Researcher: The surface in question belongs to a bacterial DUF1858 domain-containing protein, where an antibody Fv covers parts of two helices and their adjoining loops.

The target sequence is: MKLPITGDTLIEDVVRAYPKSVSVFLEFGIRAIVCGDVIWGTIKDEAERVGADLEKLLEALNKLTEERQIPTI

The starting Fv is: VH: EVKLVESGEGLVKPGGSLKLSCAASGFTFSKSWMSWVRQTPEKRLDWVAYILLNDNIKYYADTVKGRFTISRDNARNTLYLQMSSLKSEDTAMYYCTRMDVSSSEWALDVWGTGTTVTVSS VL: DIVMTQSQKFMSTSVGDRVSVTCKASQNIRSYLAWYQQKSGQSPKVVIYSASNRFSGVPDRFTGSGSGTDFTLTISNVQSEDLAEYFCHQDYGPSWTFGGGTKLEIK

A model of the two together, with the target as the first chain:
Amino acid sequence: MKLPITGDTLIEDVVRAYPKSVSVFLEFGIRAIVCGDVIWGTIKDEAERVGADLEKLLEALNKLTEERQIPTI
Amino acid sequence: EVKLVESGEGLVKPGGSLKLSCAASGFTFSKSWMSWVRQTPEKRLDWVAYILLNDNIKYYADTVKGRFTISRDNARNTLYLQMSSLKSEDTAMYYCTRMDVSSSEWALDVWGTGTTVTVSS
Amino acid sequence: DIVMTQSQKFMSTSVGDRVSVTCKASQNIRSYLAWYQQKSGQSPKVVIYSASNRFSGVPDRFTGSGSGTDFTLTISNVQSEDLAEYFCHQDYGPSWTFGGGTKLEIK
């Protein structure tokens, strides 16, 4: 997945690379997982659909890429 | 036991104000989106507003925009609806509702018993 | 706003029958659709979420189907306790809207 995360980045790719992104999406009104499946689409398109602030969402998501990711089991 | 209890019923004149409260218990309030839904005398359900996990992101039906404010206090497990410039069309039973976004089963799965707002000359 | 239309306001049926309640969205809402049951004097209760999934505790005679714009709630083997009004609701967003309701009467 290319960095930085932009409006053209797929939600599936962000969720797969950064599982904590699901909580960030929820804070902005995006339900990234529906019935156990990650939704299709770009961050820009889903932010527009729900009326979310794209720039603030991208800022929050890119903070996840700056945190140290500790492997879990 | 998951529970929502509304309060603040009232009879007000057109142009008046009223504040509704909803006390939540039995779940993690801060992990739920919350909503107000009203039922008119004709039994139609009208969504009024919803608020995401904190007090920052809120959405309103066009018919109440600029007149109603939804808010939440996560420390007190309480949802609010401040209503101003009330009209006769706002007469309804007001329900507090929850969407538990900590699971993938997203619906308005808990409803309160409702509180009545009557706007009458 | 997304308009949700339930074209049948009233439906009459008998115990043991099969009945279908329809709901049409004015645009594609994927599967962002839930069905609610409201019995007289009670708050609404969710029956179906995400168009086709039964909510916990709902009898298996209730079935949701459809996606996009056309949705159906089917009740097979109707029971007397199914006397209620049924509403569809879209949460595709950003605004949410309910259908006008369909009242099921049981002979």
């Amino acid at each position: 997945m290319k960095l930085p995360i932009t409006g053209d980045t797929l939600i599936e790719d962000v969720v797969r690379a950064y599982p904590k992104s699901v909580s960030v999406f929820l804070e902005f009104g995006i339900r990234a997982i529906v019935c156990g499946d990650v939704i299709w689409g770009t961050i820009k398109d889903e932010a527009e659909r729900v009326g979310a602030d794209l720039e603030k969402l991208l800022e929050a998501l890119n903070k996840l890429t700056e945190e140290r990711q500790i492997p879990t089991i | 036991e998951v529970k929502l209890v509304e309060s603040g019923e009232g009879l007000v004149k057109p142009g008046g104000s009223l504040k509704l409260s909803c006390a939540a218990s039995g779940f993690t309030f801060s992990k739920s989106w919350m909503s107000w839904v009203r039922q008119t005398p004709e039994k139609r359900l009208d969504w009024v507003a919803y608020i995401l996990l904190n007090d920052n992101i809120k959405y309103y039906a066009d018919t109440v925009k600029g007149r109603f404010t939804i808010s939440r206090d996560n420390a007190r497990n309480t949802l609010y609806l401040q209503m101003s410039s009330l009209k006769s069309e706002d007469t309804a039973m007001y329900y507090c509702t929850r969407m538990d976004v900590s699971s993938s089963e997203w619906a308005l799965d808990v409803w309160g018993t409702g509180t009545t707002v009557t706007v009458s000359s | 706003d997304i308009v949700m239309t339930q074209s049948q306001k009233f439906m009459s049926t008998s115990v043991g029958d099969r009945v279908s309640v329809t709901c049409k969205a004015s645009q594609n809402i994927r599967s962002y659709l839930a069905w609610y049951q409201q019995k007289s004097g009670q708050s609404p209760k969710v029956v179906i979420y995400s168009a086709s999934n039964r909510f916990s505790g709902v009898p298996d005679r209730f079935t949701g189907s459809g996606s996009g714009t056309d949705f159906t709630l089917t009740i097979s083997n109707v029971q007397s306790e199914d006397l209620a009004e049924y509403f569809c609701h879209q949460d595709y967003g950003p605004s949410w809207t309910f259908g006008g309701g369909t009242k099921l009467e049981i002979k």

Numbering runs sequentially along each chain. What holds the two together?

Modeller: All structures and outcomes here are computed, not measured. Heavy-chain loops cover target L26, F28 and G29, light-chain loops meet target E46 and R49, and both reach target R31 and V50.

Researcher: How does light-chain D91E+Y92T fare, in CDR-L3?

Modeller: It scores far below the start, with no reliable placement on the target. D91 originally forms a salt bridge and a backbone hydrogen bond with target R31, while Y92 lies against target R49. Either swap could be responsible.

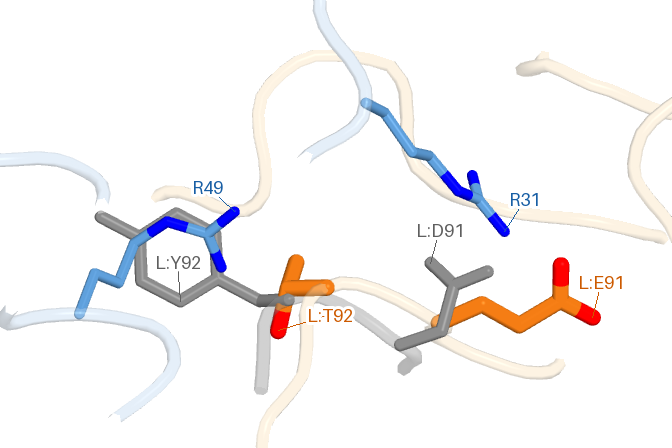
Light-chain D91E+Y92T near target R31 and R49, with old side chains gray, new ones orange and target residues blue. The close-ups each come from a single predicted structure, whose polar contacts are dashed; the text goes by what most predictions agree on, which may be fewer bonds.

Researcher: And light-chain D91P alone?

Modeller: It is predicted to weaken binding sharply, again leaving the pose uncertain. Proline cannot pair with target R31 by charge, and may also distort the loop.

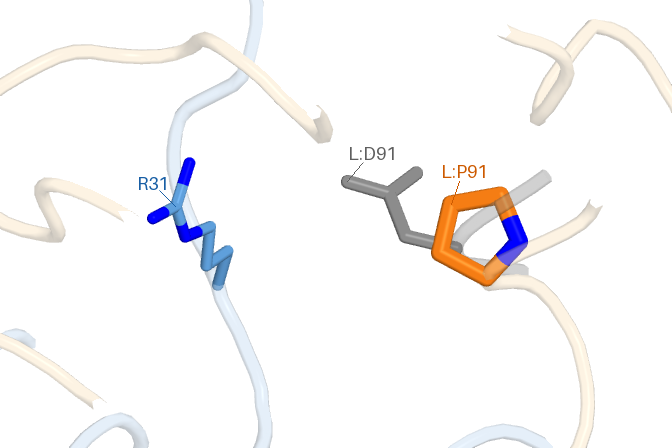
Light-chain D91P beside target R31.

Researcher: What about heavy-chain L52G+N56I+S104D+E105D?

Modeller: The modelled interface deteriorates badly, and no dependable pose emerges. Of the original residues, only L52 in CDR-H2 has steady contacts, with target F28 and G29. Removing its side chain is a plausible cause, but is not isolated.

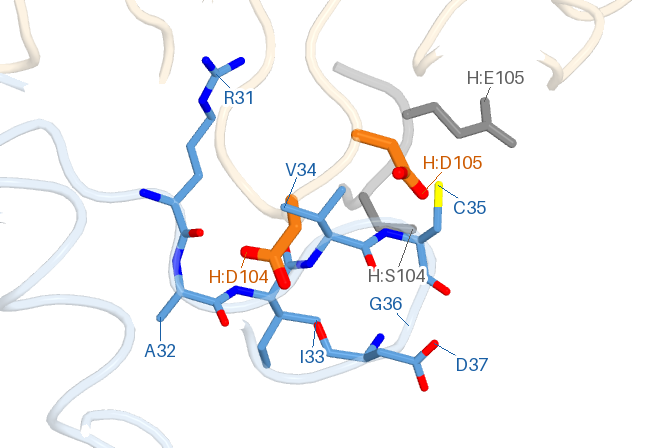
Heavy-chain S104D+E105D, laid onto the earlier design's pose, near target R31 through D37.

Researcher: Heavy-chain L53R+Y59D+S104F with light-chain S50T?

Modeller: That variant scores below the start. R53 trades leucine's contact with target L26 for a salt bridge to target E27, F104 grazes target I33, and T50 rests on target C35. However, D59 loses tyrosine's hydrogen bond to the target V50 backbone, and heavy-chain L52 loses its packing, which may outweigh those gains.

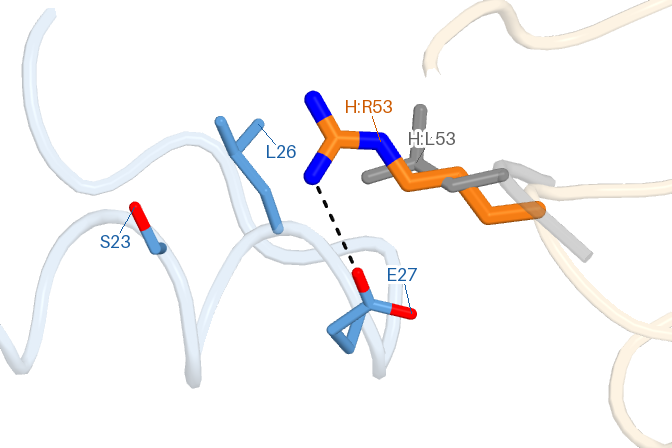
Heavy-chain L53R with target S23, L26 and E27.

Researcher: What does heavy-chain L52R do?

Modeller: It is predicted to be strongly deleterious, and the complex cannot be placed with confidence. A long, charged side chain probably fits poorly where leucine lies against target F28 and G29.

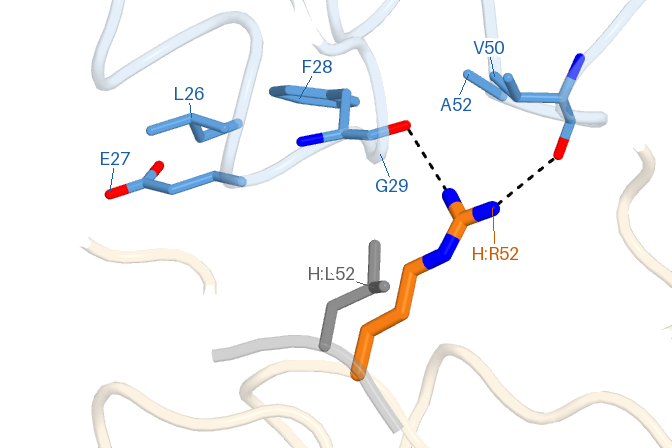
Heavy-chain L52R near target L26 through G29, V50 and A52.

Researcher: And heavy-chain S104D by itself, in CDR-H3?

Modeller: It is predicted to strengthen binding, and becomes the working design. Serine has no steady contact, whereas aspartate meets target C35 and hydrogen-bonds to the target G36 backbone. A carboxylate is well suited to exposed backbone NH groups. The earlier variant containing this swap therefore probably suffers from its other changes.

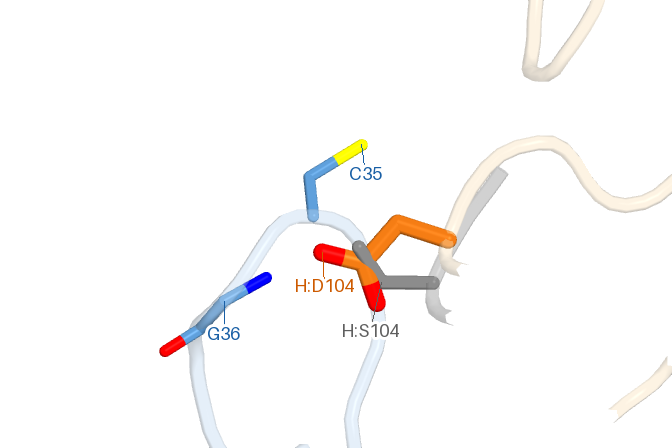
Heavy-chain S104D beside target C35 and G36.

Researcher: What happens on adding heavy-chain V101T?

Modeller: The modelled interface improves, so the swap stays. Threonine is about valine's size and still touches target L26. The gains lie nearby: heavy-chain W33 hydrogen-bonds to the target L26 backbone, L53 reaches target E27, and D104 reaches target I33. This suggests a subtle reseating of the loops.

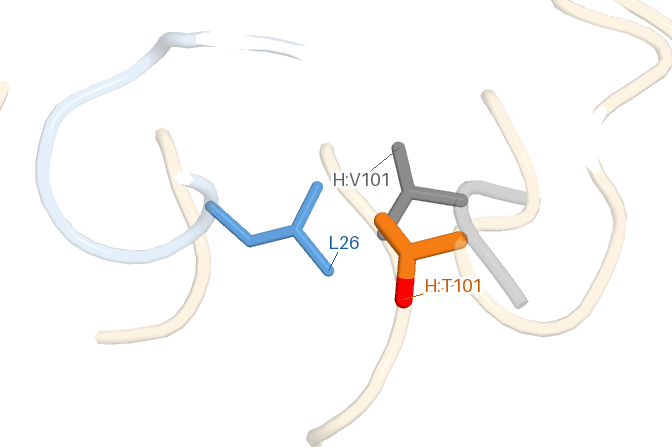
Heavy-chain V101T against target L26.

Researcher: Heavy-chain W106L, further along that loop?

Modeller: It is predicted to diminish binding. Tryptophan here spans target L26, R31 and V34 and hydrogen-bonds to the target I33 backbone. Leucine keeps only the R31 contact, and heavy-chain L53, M99 and D104 each lose one too. In this setting, nothing seems to make up for the missing ring.

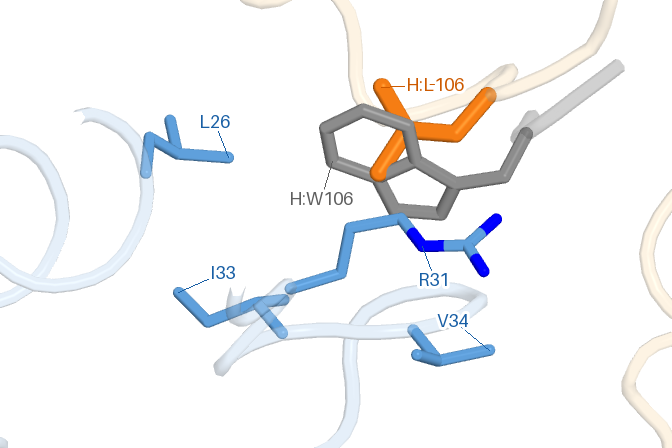
Heavy-chain W106L with target L26, R31, I33 and V34.

Researcher: How about heavy-chain L52Y?

Modeller: It scores far below the working design. Tyrosine still covers target F28 and G29, but heavy-chain W33 loses its hydrogen bond, L53 leaves target E27, and M99 leaves target R31. The larger ring may push its neighbours out of position.

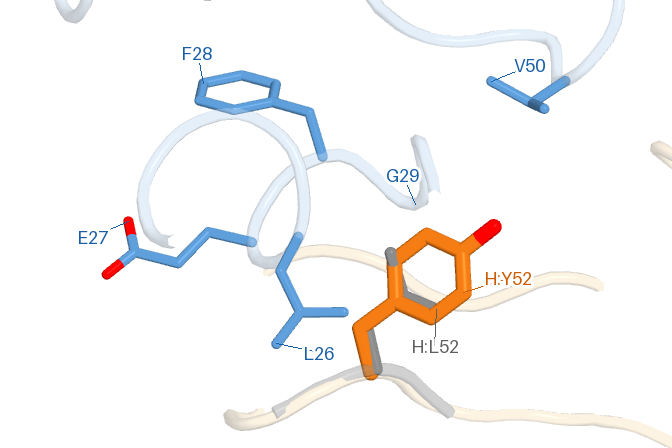
Heavy-chain L52Y near target L26 through G29 and V50.

Researcher: And light-chain R30Y, in CDR-L1?

Modeller: It is predicted to weaken binding. Arginine forms a salt bridge with target E46, despite lying near the positive target R49, while tyrosine finds no lasting partner. The attraction apparently outweighs the repulsion.

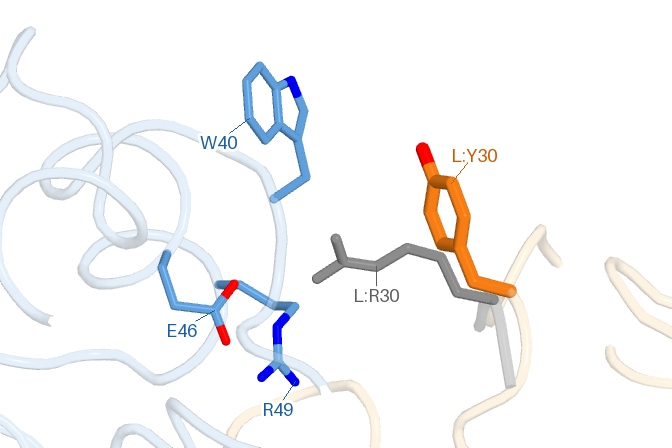
Light-chain R30Y near target W40, E46 and R49.

Researcher: What comes of heavy-chain L53W+M99E+W106E with light-chain G93T?

Modeller: The combination is predicted to boost binding and becomes the working design. W53 extends leucine's coverage of target L26 and E27 to S23. E99 adds a salt bridge to methionine's packing on target R31, and the heavy-chain D100 and S103 backbones now hydrogen-bond to that arginine. Light-chain D91 and Y32 release it, so R31 effectively passes to CDR-H3.

E106 keeps only tryptophan's R31 contact, while T93 hydrogen-bonds to the backbone of target R49, which glycine merely brushes. No single swap can take the credit.

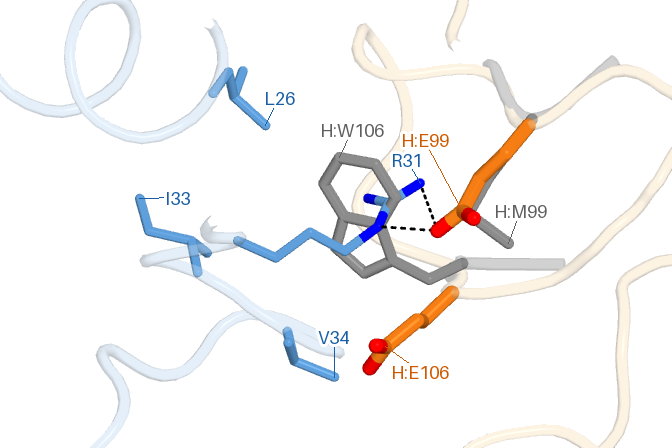
Heavy-chain M99E+W106E with target L26, R31, I33 and V34.

Researcher: Heavy-chain I57V, in CDR-H2?

Modeller: It is predicted to be neutral, and isoleucine stays. The shorter valine gives up target F28 and only skims target E27, so that F28 contact seems to contribute little.

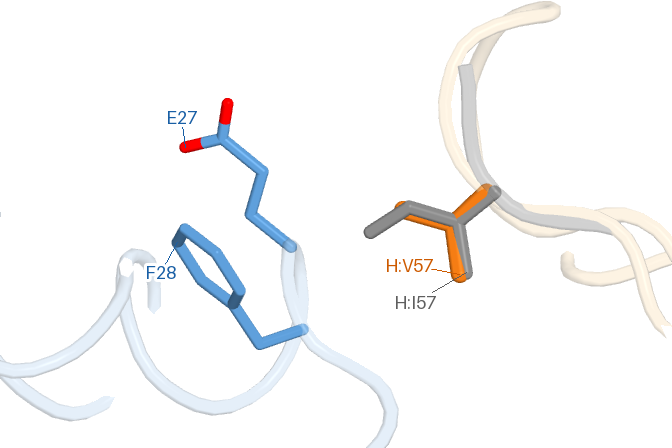
Heavy-chain I57V beside target E27 and F28.

Researcher: What does light-chain R30Y do in this background?

Modeller: The modelled interface deteriorates severely, this time without a trustworthy pose. Tyrosine cannot replace the salt bridge to target E46, which may matter more now that the light chain has released target R31.

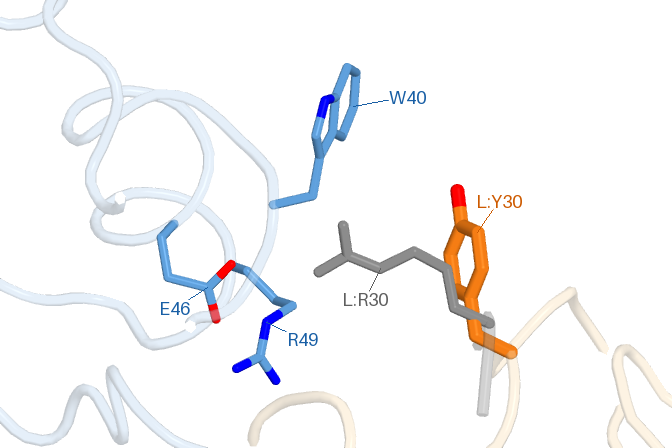
Light-chain R30Y in the updated background, near target W40, E46 and R49.

Researcher: And heavy-chain E99A with light-chain Y49I?

Modeller: The pair is predicted to be highly deleterious, with no clear docking position. Alanine removes the charge facing target R31, and isoleucine replaces a framework ring resting on target C35. Their effects cannot be separated.

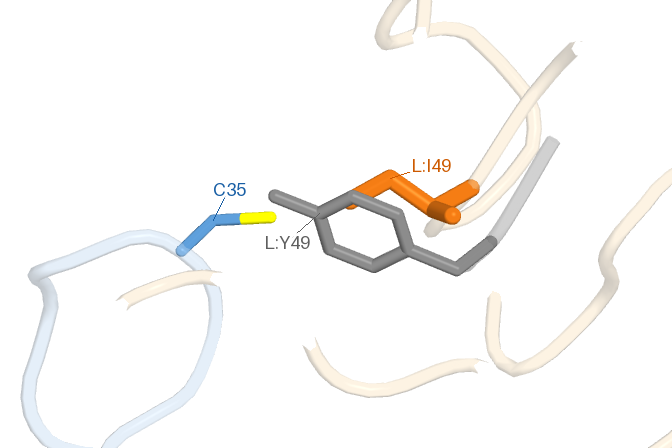
Light-chain Y49I beside target C35.

Researcher: Heavy-chain S103N with light-chain Y32L+S50G+D91L?

Modeller: It scores far below the working design. N103 retains the backbone bond to target R31, L91 remains marginal at target R49, and G50 drops a faint contact with target V34. L32 largely loses tyrosine's packing on target R49 and cannot supply its hydrogen bond, although light-chain T93 gains some packing there. Heavy-chain E99 and D104 also shed contacts, so the cost may be shared.

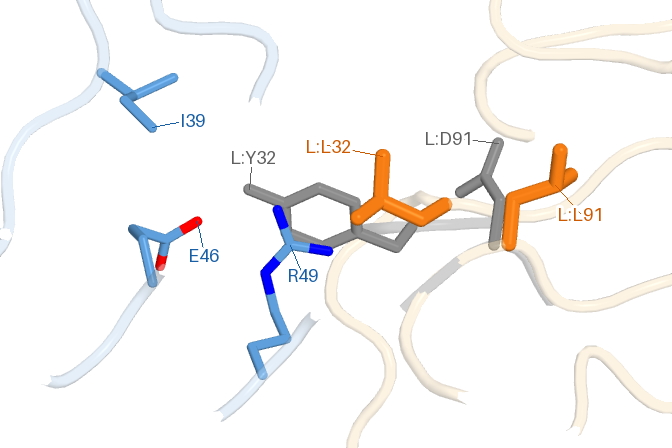
Light-chain Y32L+D91L near target I39, E46 and R49.

Researcher: What about restoring starting residues with heavy-chain W53L+E99M+T101V+E106W?

Modeller: That is predicted to diminish binding greatly. V101 still touches target L26, W106 regains it, and light-chain D91 and Y32 recover target R31. But L53 and M99 scarcely reach the target, and the hydrogen bonds from heavy-chain W33, D100 and S103 disappear. The predictions seem to prefer R31 held by CDR-H3, though the loss of W53's broad contact could also matter.

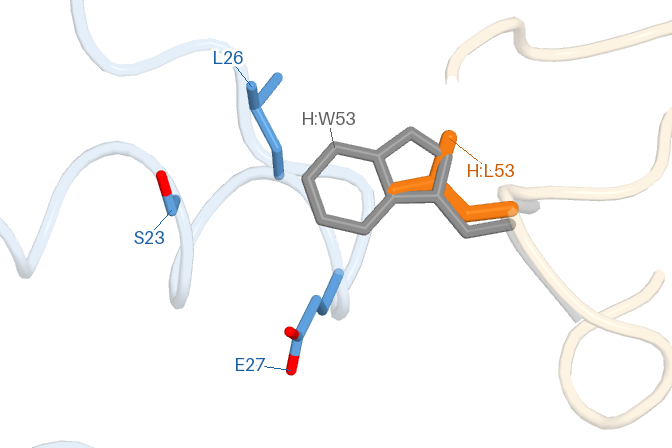
Heavy-chain W53L with target S23, L26 and E27.

Researcher: And heavy-chain E106P with light-chain F55Y?

Modeller: The modelled interface improves, and both swaps join the working design. Proline keeps glutamate's contact with target R31 and adds target V34, a natural partner for its nonpolar ring. Neither residue at light-chain 55 steadily touches the target. Proline is thus the likelier contributor, although an indirect effect of tyrosine remains possible.

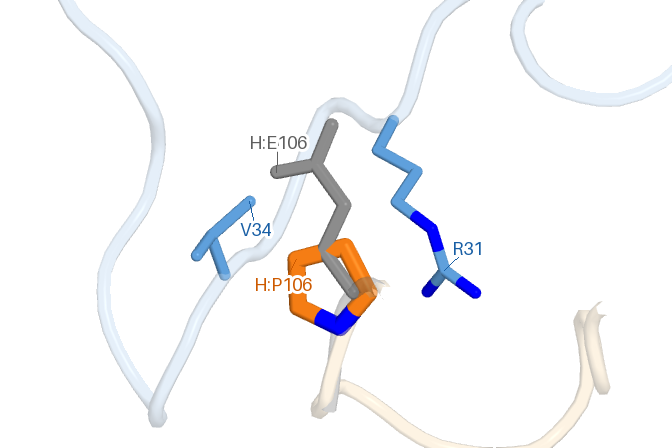
Heavy-chain E106P against target R31 and V34.

Researcher: How does heavy-chain D100R+D104Y fare?

Modeller: It is predicted to weaken binding markedly. R100 keeps the backbone bond to target R31 but brings a like charge near it. Y104 retains target I33 and the backbone pairing with target C35, yet loses aspartate's packing on V34 and C35 and its bond to G36. Either change could be costly.

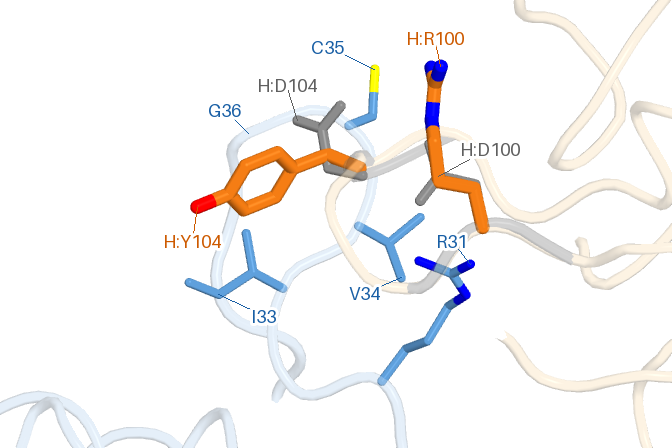
Heavy-chain D100R+D104Y near target R31 and I33 through G36.

Researcher: Which design is best overall?

Modeller: The one carrying heavy-chain L53W+M99E+V101T+S104D+W106P and light-chain F55Y+G93T. It scores far above the start, with a confidently predicted interface.

Its sequence is: VH: EVKLVESGEGLVKPGGSLKLSCAASGFTFSKSWMSWVRQTPEKRLDWVAYILWNDNIKYYADTVKGRFTISRDNARNTLYLQMSSLKSEDTAMYYCTREDTSSDEPALDVWGTGTTVTVSS VL: DIVMTQSQKFMSTSVGDRVSVTCKASQNIRSYLAWYQQKSGQSPKVVIYSASNRYSGVPDRFTGSGSGTDFTLTISNVQSEDLAEYFCHQDYTPSWTFGGGTKLEIK

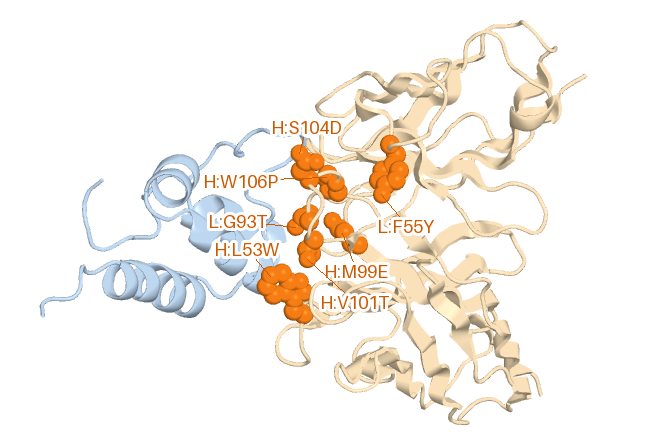
The final complex, with the target pale blue, the binder pale orange and side chains that differ from the start as orange spheres.

Researcher: So what does this target want from a binder?

Modeller: The predictions favor surrounding target R31 with an acid and backbone hydrogen-bond acceptors, supplied by heavy-chain E99, D100 and S103. The target loop from I33 to G36 suits aspartate at heavy-chain 104, with compact P106 alongside. Target L26 and its neighbours take broad rings, heavy-chain W33 and W53, and the small T101, while target F28 and G29 favor leucine at heavy-chain 52. Heavy-chain Y59 supplies a hydrogen bond to the target V50 backbone.

On the light chain, the predictions favor a positive R30 opposite target E46, and Y32, Y92 and T93 around target R49. They argue against bulk or charge at heavy-chain 52, giving up the E46 salt bridge, and leaving target R31 without an acidic partner. Preferences drawn from combined swaps are the least certain.